Q: How can a binder cover a surface where the polar backbone of a strand lies beside greasy side chains and acidic residues? That is the problem posed by this site on a DUF2922 family protein, whose sequence here may be a single domain.

The target is: MEKKTLQMVFTTQGGSTMTISVNDPKSNLTDNEVKSAMEELITLGVFTSSTGDPIAKKSAQIITQTTQELSLA

The starting nanobody is: QVQLVESGGGLVQAGGSLRLSCAASGRTGSKYPEGWFRQAPGKERESVAAINFYGDNTHYADSVKGRFTISRDNSKNTVYLQMNSLKPEDTAVYYCAAFLLVDAPRGRFDVYWGQGTQVTVSS

This is the structural model for those sequences.
């Protein structure tokens, strides 16, 4: 069983990071769609953290986890 | 664990109004922003409006400014989108999203989406 998570990492006003994660992103997600989504999230201006608001894109990755269930019968 | 349920969508004539609601259930105790997004057929999902937890900071897409108002009632765990002066180009599936803070020291948010509610504006 395969599970995917999109992680979008931003730099904050105070020089630290903020991560926004989306479970089960669409299978044909392009780099440009992720860039646009991250820019849109910065523009919303509704996020805050102990080190301030997100101000720039830092990185993004799709993490894939595969689970194999073992038989214990 | 957190479920978001949108309601209030439907068919309305151009110039009409609808009020969308996004009720959250489950784990809802953290301070989280919410937003309304929409997706028309053949287009990418786009932000419509967003609101911080306290309700004192909002954002609107240029295409809806002056027509749509986002608000929240934290006692009911509900966010609203009042849509006035609706146009056919507002036709889309509207999704609410909550950005739940899951690791405050690391500034990590997980996004939870509702299933969407259809808004259709006839000319």
């Amino acid at each position: 069983m395969e599970k995917k998570t999109l992680q979008m990492v931003f730099t904050t006003q105070g020089g630290s990071t903020m991560t926004i994660s989306v479970n089960d992103p669409k299978s044909n997600l392009t780099d440009n769609e992720v860039k646009s989504a991250m820019e849109e999230l910065i523009t919303l201006g509704v996020f805050t953290s102990s080190t301030g608001d997100p101000i720039a894109k830092k990185s993004a990755q799709i993490i894939t986890q595969t689970t194999q269930e073992l038989s214990l019968a | 664990q957190v479920q978001l349920v949108e309601s209030g969508g439907g068919l309305v004539q151009a110039g009409g109004s609808l009020r969308l609601s996004c009720a959250a259930s489950g784990r809802t105790g953290s301070k989280y922003p919410e937003g309304w997004f929409r997706q028309a057929p053949g287009k990418e999902r786009e932000s419509v409006a967003a609101i911080n937890f306290y309700g004192d900071n909002t954002h609107y897409a240029d295409s809806v400014k002056g027509r749509f108002t986002i608000s929240r009632d934290n006692s009911k765990n509900t966010v609203y989108l009042q849509m006035n002066s609706l146009k056919p180009e507002d036709t889309a599936v509207y999704y609410c999203a909550a950005f739940l803070l899951v690791d405050a020291p690391r500034g990590r948010f997980d996004v939870y989406w509702g299933q969407g509610t259809q808004v259709t504006v006839s000319s």

A: Buried polar groups need partners, and nonpolar ones need a close fit. All structures and binding effects here are computed, not measured. Numbering runs sequentially along each chain rather than following an antibody scheme, and every substitution is in the binder.

Q: With the starting design as the current lead, what does N52V/R108G do? N52 in CDR2 grazes target V46, and R108 in CDR3 grazes target T19.

A: The calculation strongly disfavors it, and no reliable bound arrangement emerges. Such faint contacts hardly explain that, though either substitution might disturb its loop's shape.

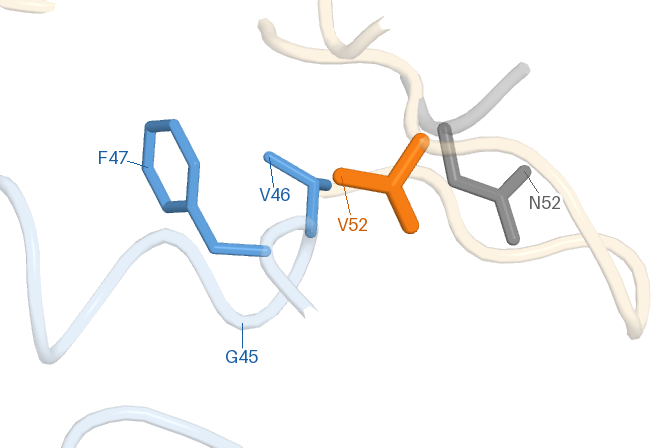
N52V laid onto the earlier pose near target G45, V46 and F47, with the old side chain gray, the new one orange and target residues blue. Only one of the repeated predictions is pictured each time, with dashes for its possible hydrogen bonds; a bond that most other predictions lack is treated as absent in the text.

Q: What about N57R? N57 in CDR2 hydrogen-bonds to the backbone of target G45.

A: It is favored and becomes the current lead. R57 keeps that bond and adds a salt bridge to target D53, although binder H59 loses its hydrogen bond to the backbone of target T43. Arginine's reach and positive charge probably let it serve both partners.

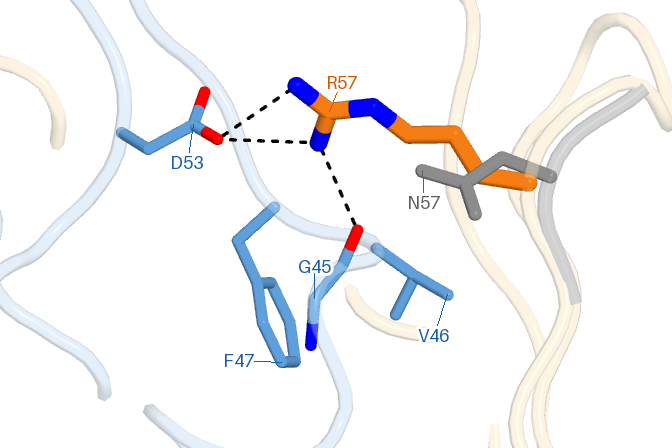
N57R with target G45, V46, F47 and D53.

Q: And R57N/D110E? R57 engages target G45 and D53, while D110 in CDR3 only brushes target S21.

A: This variant is disfavored. N57 keeps the G45 bond and H59 regains its bond to T43, but the salt bridge goes, as do contacts from binder N52 to target V46 and binder F99 to target I20. E110 still only brushes S21. Losing the bridge is the likeliest cost.

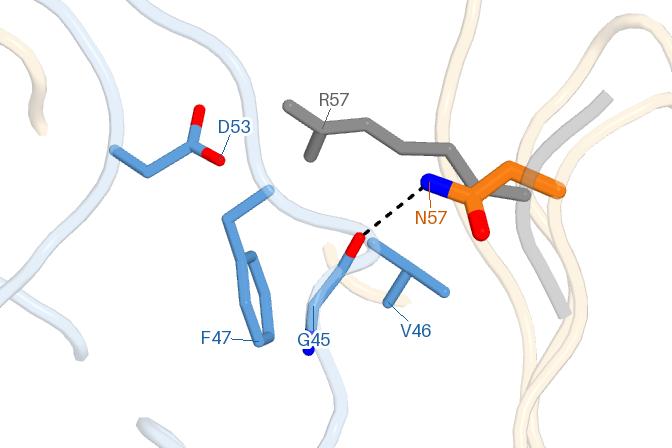
R57N with target G45, V46, F47 and D53.

Q: How does D110Q/V111A fare? D110 skims target S21, while V111 forms a backbone hydrogen bond with S21 and rests against target V22.

A: The calculation favors it, so both substitutions join R57 in the current lead. Q110 lies against S21 and hydrogen-bonds to its backbone, while A111 keeps the backbone bond without the V22 contact. An amide can donate a hydrogen bond where a carboxylate cannot, which may help, but the two effects are not separated.

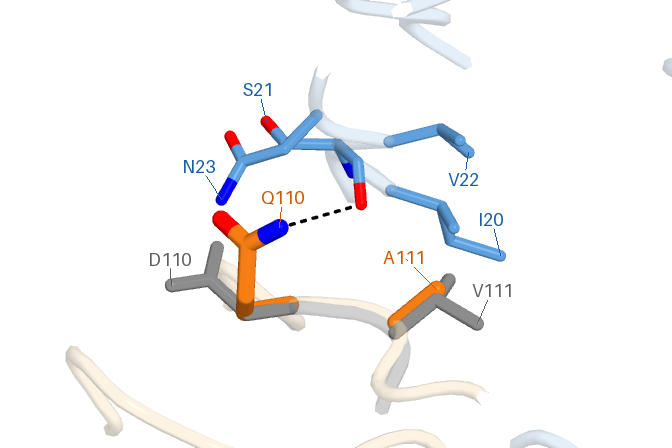
V111A and D110Q with target I20, S21, V22 and N23.

Q: What happens with R57W, at the residue linking target G45 and D53?

A: It is strongly disfavored, with no dependable model of the complex. Tryptophan cannot form the salt bridge, and its rigid bulk may fit poorly beside this target loop.

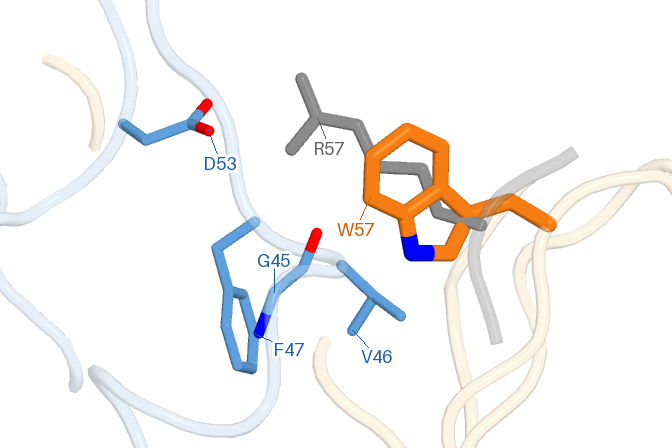
R57W with target G45, V46, F47 and D53.

Q: Consider P33A/F99L. P33 in CDR1 touches target V46 and F47, and F99 in CDR3 sits against target I20, L41 and F47.

A: This pair is heavily disfavored by the calculation. A33 no longer reaches V46, L99 no longer reaches L41, and binder H59 loses touch with target T43. The smaller side chains probably leave the hydrophobic patch underfilled, though their shares are unknown.

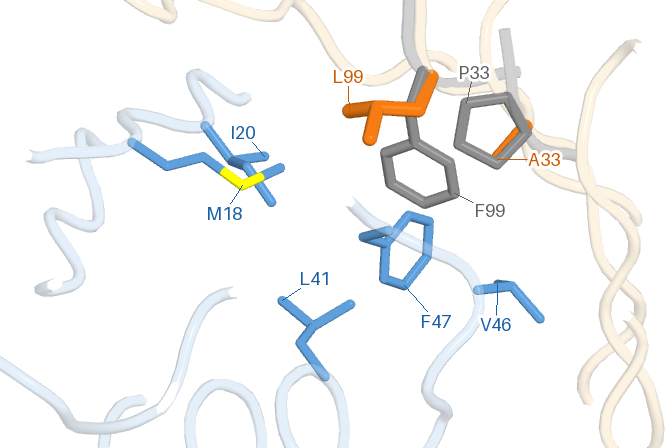
F99L and P33A with target M18, I20, L41, V46 and F47.

Q: What about N52Q/R57Y? In the current lead, N52 rests on target V46 and R57 bonds to target G45 and D53.

A: The variant is disfavored. Q52 still meets V46, and Y57 lies against G45 and V46 without the hydrogen bond or salt bridge. Nonpolar contact seems a poor exchange for those interactions, although Q52 may contribute.

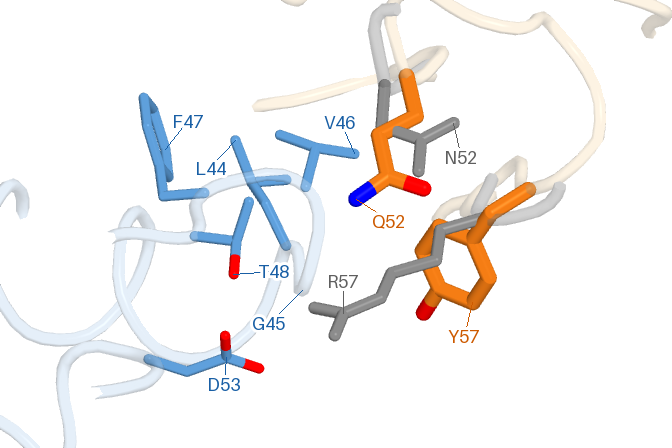
R57Y and N52Q with target L44, G45, V46, F47, T48 and D53.

Q: And F99I/G107P? F99 contacts target I20, L41 and F47, while G107 in CDR3 pairs backbone to backbone with target T19.

A: The calculation strongly disfavors it and yields no convincing binding geometry. Isoleucine lacks the broad ring, while proline restricts the backbone and has no amide hydrogen to donate. Either could be responsible.

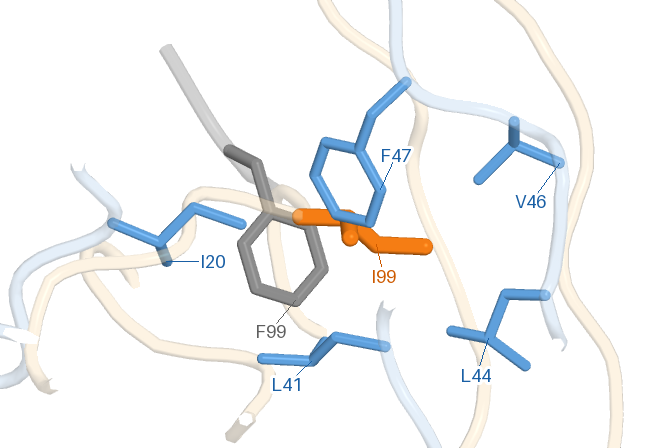
F99I laid onto the earlier pose near target I20, L41, L44, V46 and F47.

Q: How about R57H/A111H? R57 holds target G45 and D53, and A111 shares a backbone bond with target S21.

A: It is strongly disfavored, and the binder's placement becomes uncertain. Histidine is shorter than arginine and mostly neutral, so it probably cannot bridge to D53. A ring at 111 might also crowd the strand.

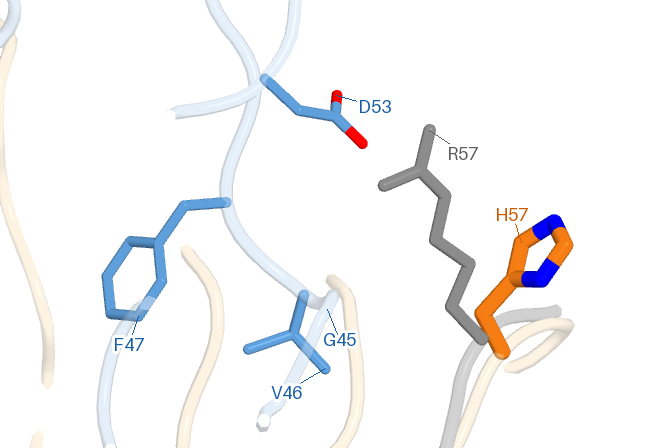
R57H laid onto the earlier pose near target G45, V46, F47 and D53.

Q: What does F109P do? F109 in CDR3 covers target M18 and I20, and its backbone hydrogen-bonds with target T19 and S21.

A: The calculation heavily disfavors it, leaving no trustworthy complex. Proline removes both the aromatic ring and a backbone donor, so it likely breaks the pairing with the target strand.

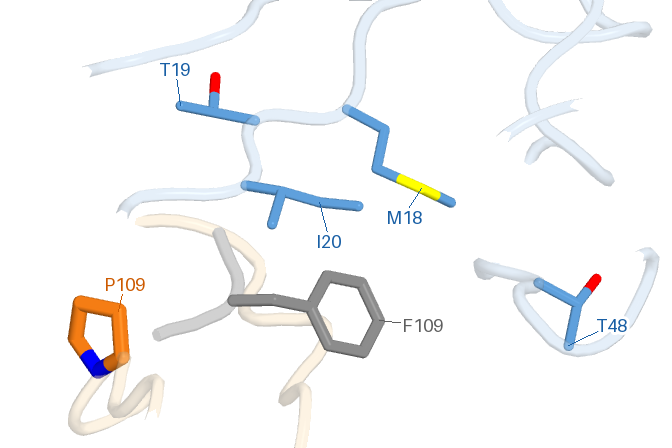
F109P laid onto the earlier pose near target M18, T19, I20 and T48.

Q: And F109Y/Q110D? F109 lies along target M18 through S21, and Q110 touches S21 and bonds to its backbone.

A: This one is disfavored. Y109 preserves the ring contacts and strand pairing and adds a hydrogen bond to the backbone of target T48, but D110 hardly reaches S21. That points to the loss of glutamine, although a cost from burying tyrosine's hydroxyl cannot be excluded.

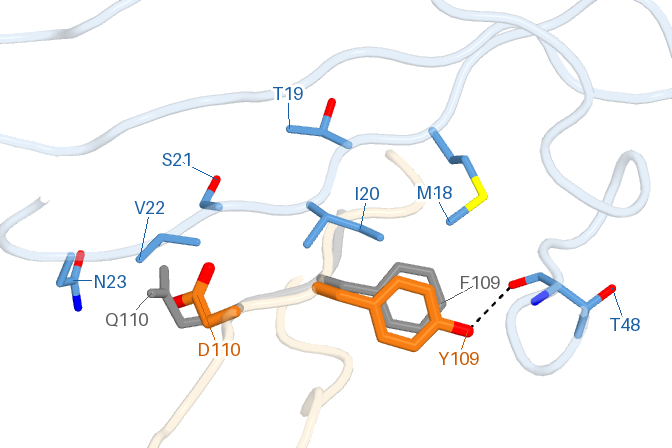
F109Y and Q110D with target M18, T19, I20, S21, V22, N23 and T48.

Q: What comes of P33M/F99W? P33 meets target V46 and F47, and F99 meets target I20, L41 and F47.

A: The calculation is roughly indifferent, so the current lead stays. M33 keeps both partners, W99 trades I20 for target L44, and binder F109 picks up F47. The patch apparently accepts other large hydrophobic side chains, at least in this combination.

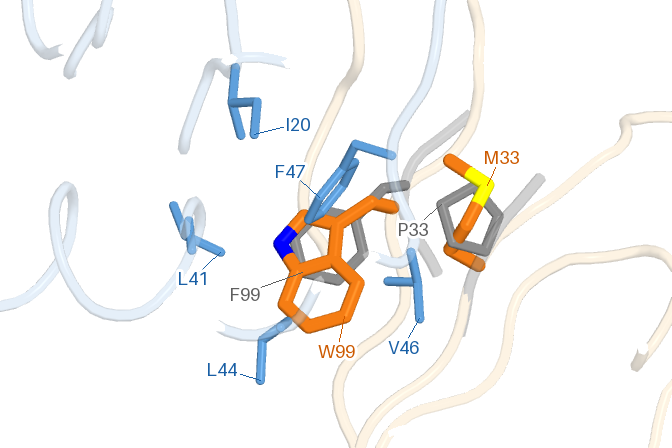
F99W and P33M with target I20, L41, L44, V46 and F47.

Q: What about A50W? A50 in CDR2 nestles against target L44 and V46.

A: It comes out about even and is not carried forward. W50 touches the same residues, and binder A111 gains contact with target V22. Framework S47 loses its backbone bond and close fit to target E40, while framework E44 moves away from the like-charged target E33. The binder seems to shift to make room, with gains offsetting losses.

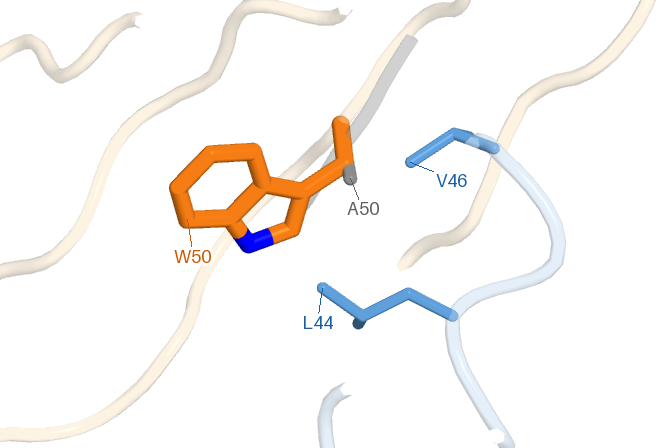
A50W with target L44 and V46.

Q: And F99Y/G107Y? F99 sits among target I20, L41 and F47, and G107 bonds to the backbone of target T19.

A: It is strongly disfavored, with no credible docked structure. Y99 would bring a hydroxyl into greasy surroundings, and position 107 may need glycine's small size or flexibility. This variant cannot tell those explanations apart.

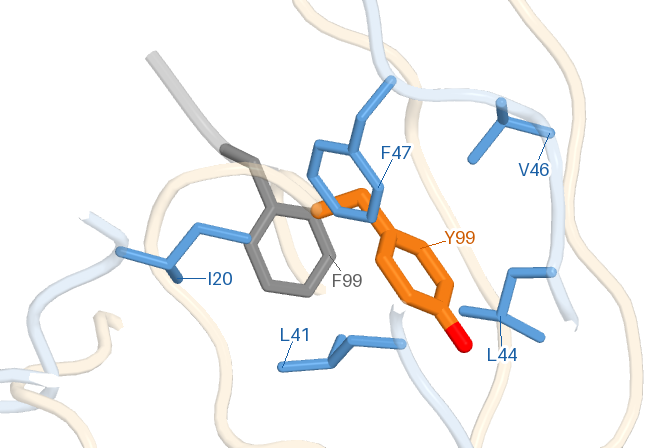
F99Y laid onto the earlier pose near target I20, L41, L44, V46 and F47.

Q: How does H59I fare? H59 in CDR2 leans on target T43 and L44.

A: The calculation disfavors it by a wide margin. I59 retains L44 but loses T43. A flat, polar ring may suit this helix end better than a branched hydrocarbon, though the contact change seems small for so large an effect.

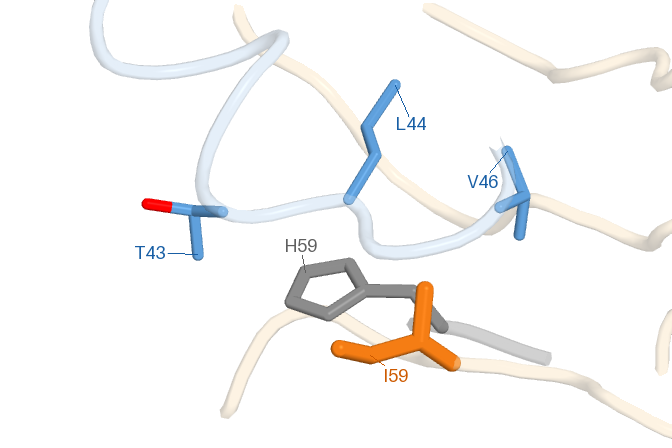
H59I with target T43, L44 and V46.

Q: What about A104E/P105E? Neither CDR3 residue has a lasting contact with the target.

A: The pair is favored by the calculation and enters the current lead. Neither glutamate makes a steady contact either, so the interface does not explain the result. A change in the loop's preferred shape is one possibility.

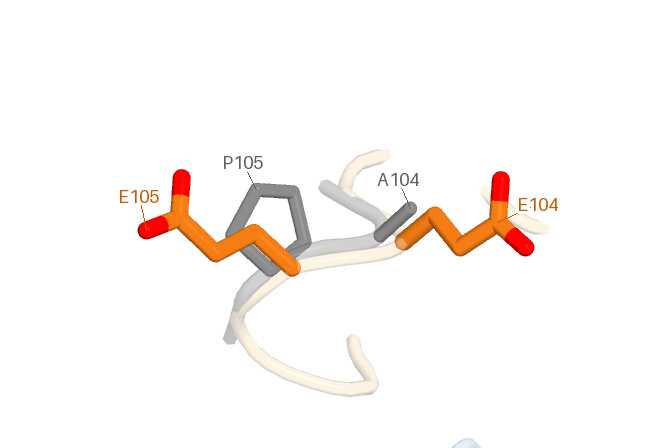
A104E and P105E, with no target residue near enough to draw.

Q: And H59T/F109T? H59 touches target T43 and L44, while F109 covers target M18 and I20 and pairs with the strand.

A: The variant is disfavored. T59 loses T43 but touches L44 and hydrogen-bonds to its backbone. T109 keeps the backbone bonds to target T19 and S21 while leaving M18 and I20 uncovered. Strand pairing evidently survives without the ring, but lost contact at either position could account for the decline.

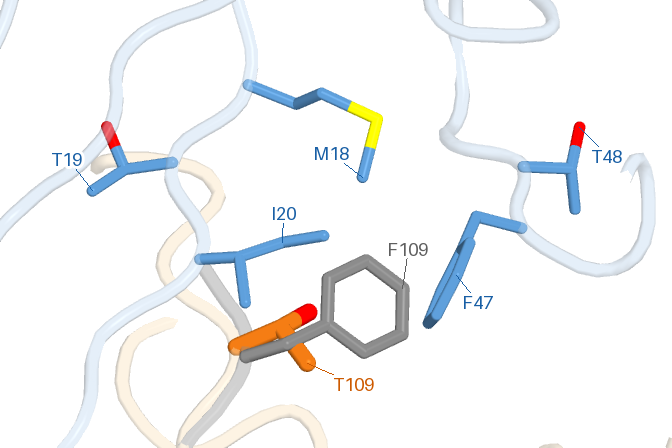
F109T with target M18, T19, I20, F47 and T48.

Q: What does R57K/R108I do? R57 bonds to target G45 and D53, and R108 just reaches target T19.

A: The calculation disfavors it. K57 only grazes G45, V46 and D53, although I108 settles against T19 and binder Q110 gains a hydrogen bond to target S21. Positive charge alone seems insufficient at 57, perhaps because lysine lacks arginine's broad array of donors. I108's own effect is unknown.

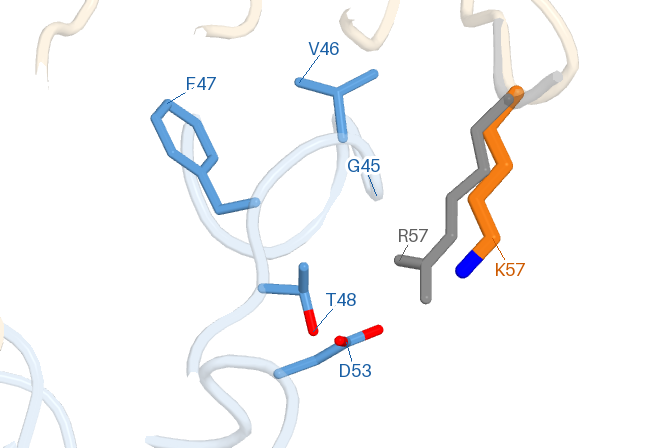
R57K with target G45, V46, F47, T48 and D53.

Q: And F99H, at the ring touching target I20, L41 and F47?

A: It is strongly disfavored, and no well-defined complex is predicted. Histidine is aromatic but smaller and more polar, which suggests that this position needs hydrophobic bulk as well as a ring.

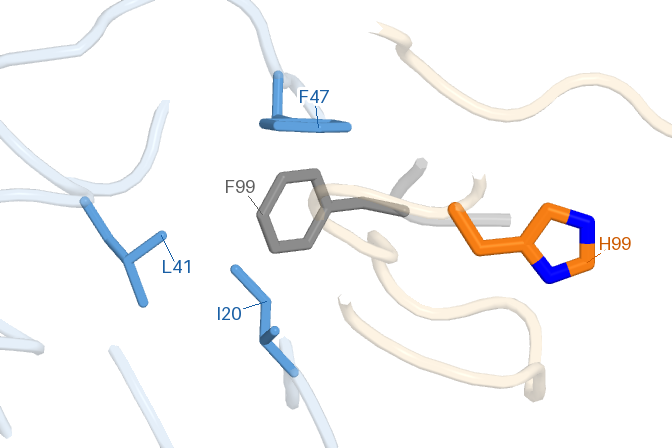
F99H laid onto the earlier pose near target I20, L41 and F47.

Q: Which design comes out best overall?

A: The one carrying N57R/A104E/P105E/D110Q/V111A, which the calculation strongly favors over the start. In its confidently predicted interface, Q110 also hydrogen-bonds to target N23, and A111 touches target V22.

Its sequence is: QVQLVESGGGLVQAGGSLRLSCAASGRTGSKYPEGWFRQAPGKERESVAAINFYGDRTHYADSVKGRFTISRDNSKNTVYLQMNSLKPEDTAVYYCAAFLLVDEERGRFQAYWGQGTQVTVSS

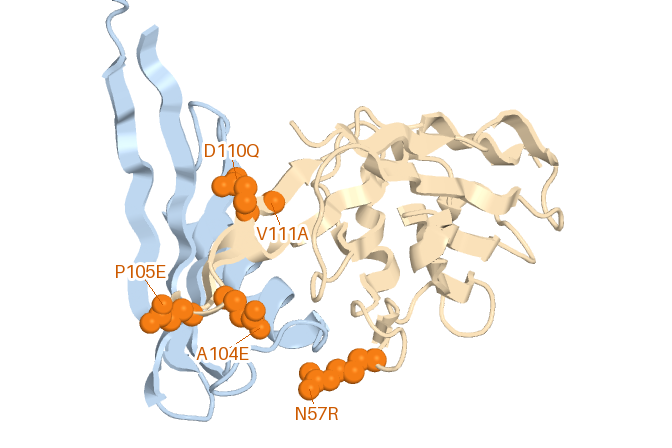
The whole final complex, with the target pale blue, the binder pale orange and side chains that differ from the start as orange spheres.

Q: What does this target want from a binder?

A: The predictions favor a CDR3 that pairs with the target strand at T19 and S21 through the backbones of binder G107, F109 and A111, with the ring at 109 covering target M18 and I20. They favor Q110 with A111, and glutamates at 104 and 105, though each only as a pair.

The target's hydrophobic patch of I20, L41, L44, V46 and F47 is best met by a large nonpolar ring at binder 99, supported by P33 and A50. W99 together with M33 is tolerated, as is W50. At the rim, the predictions favor R57 linking target G45 and D53, and H59 against target T43 and L44. Framework S47 adds hydrogen bonding to target E40.

They argue against proline in the pairing segment, smaller or more polar residues at 99, isoleucine at 59, and giving up arginine at 57, even for lysine.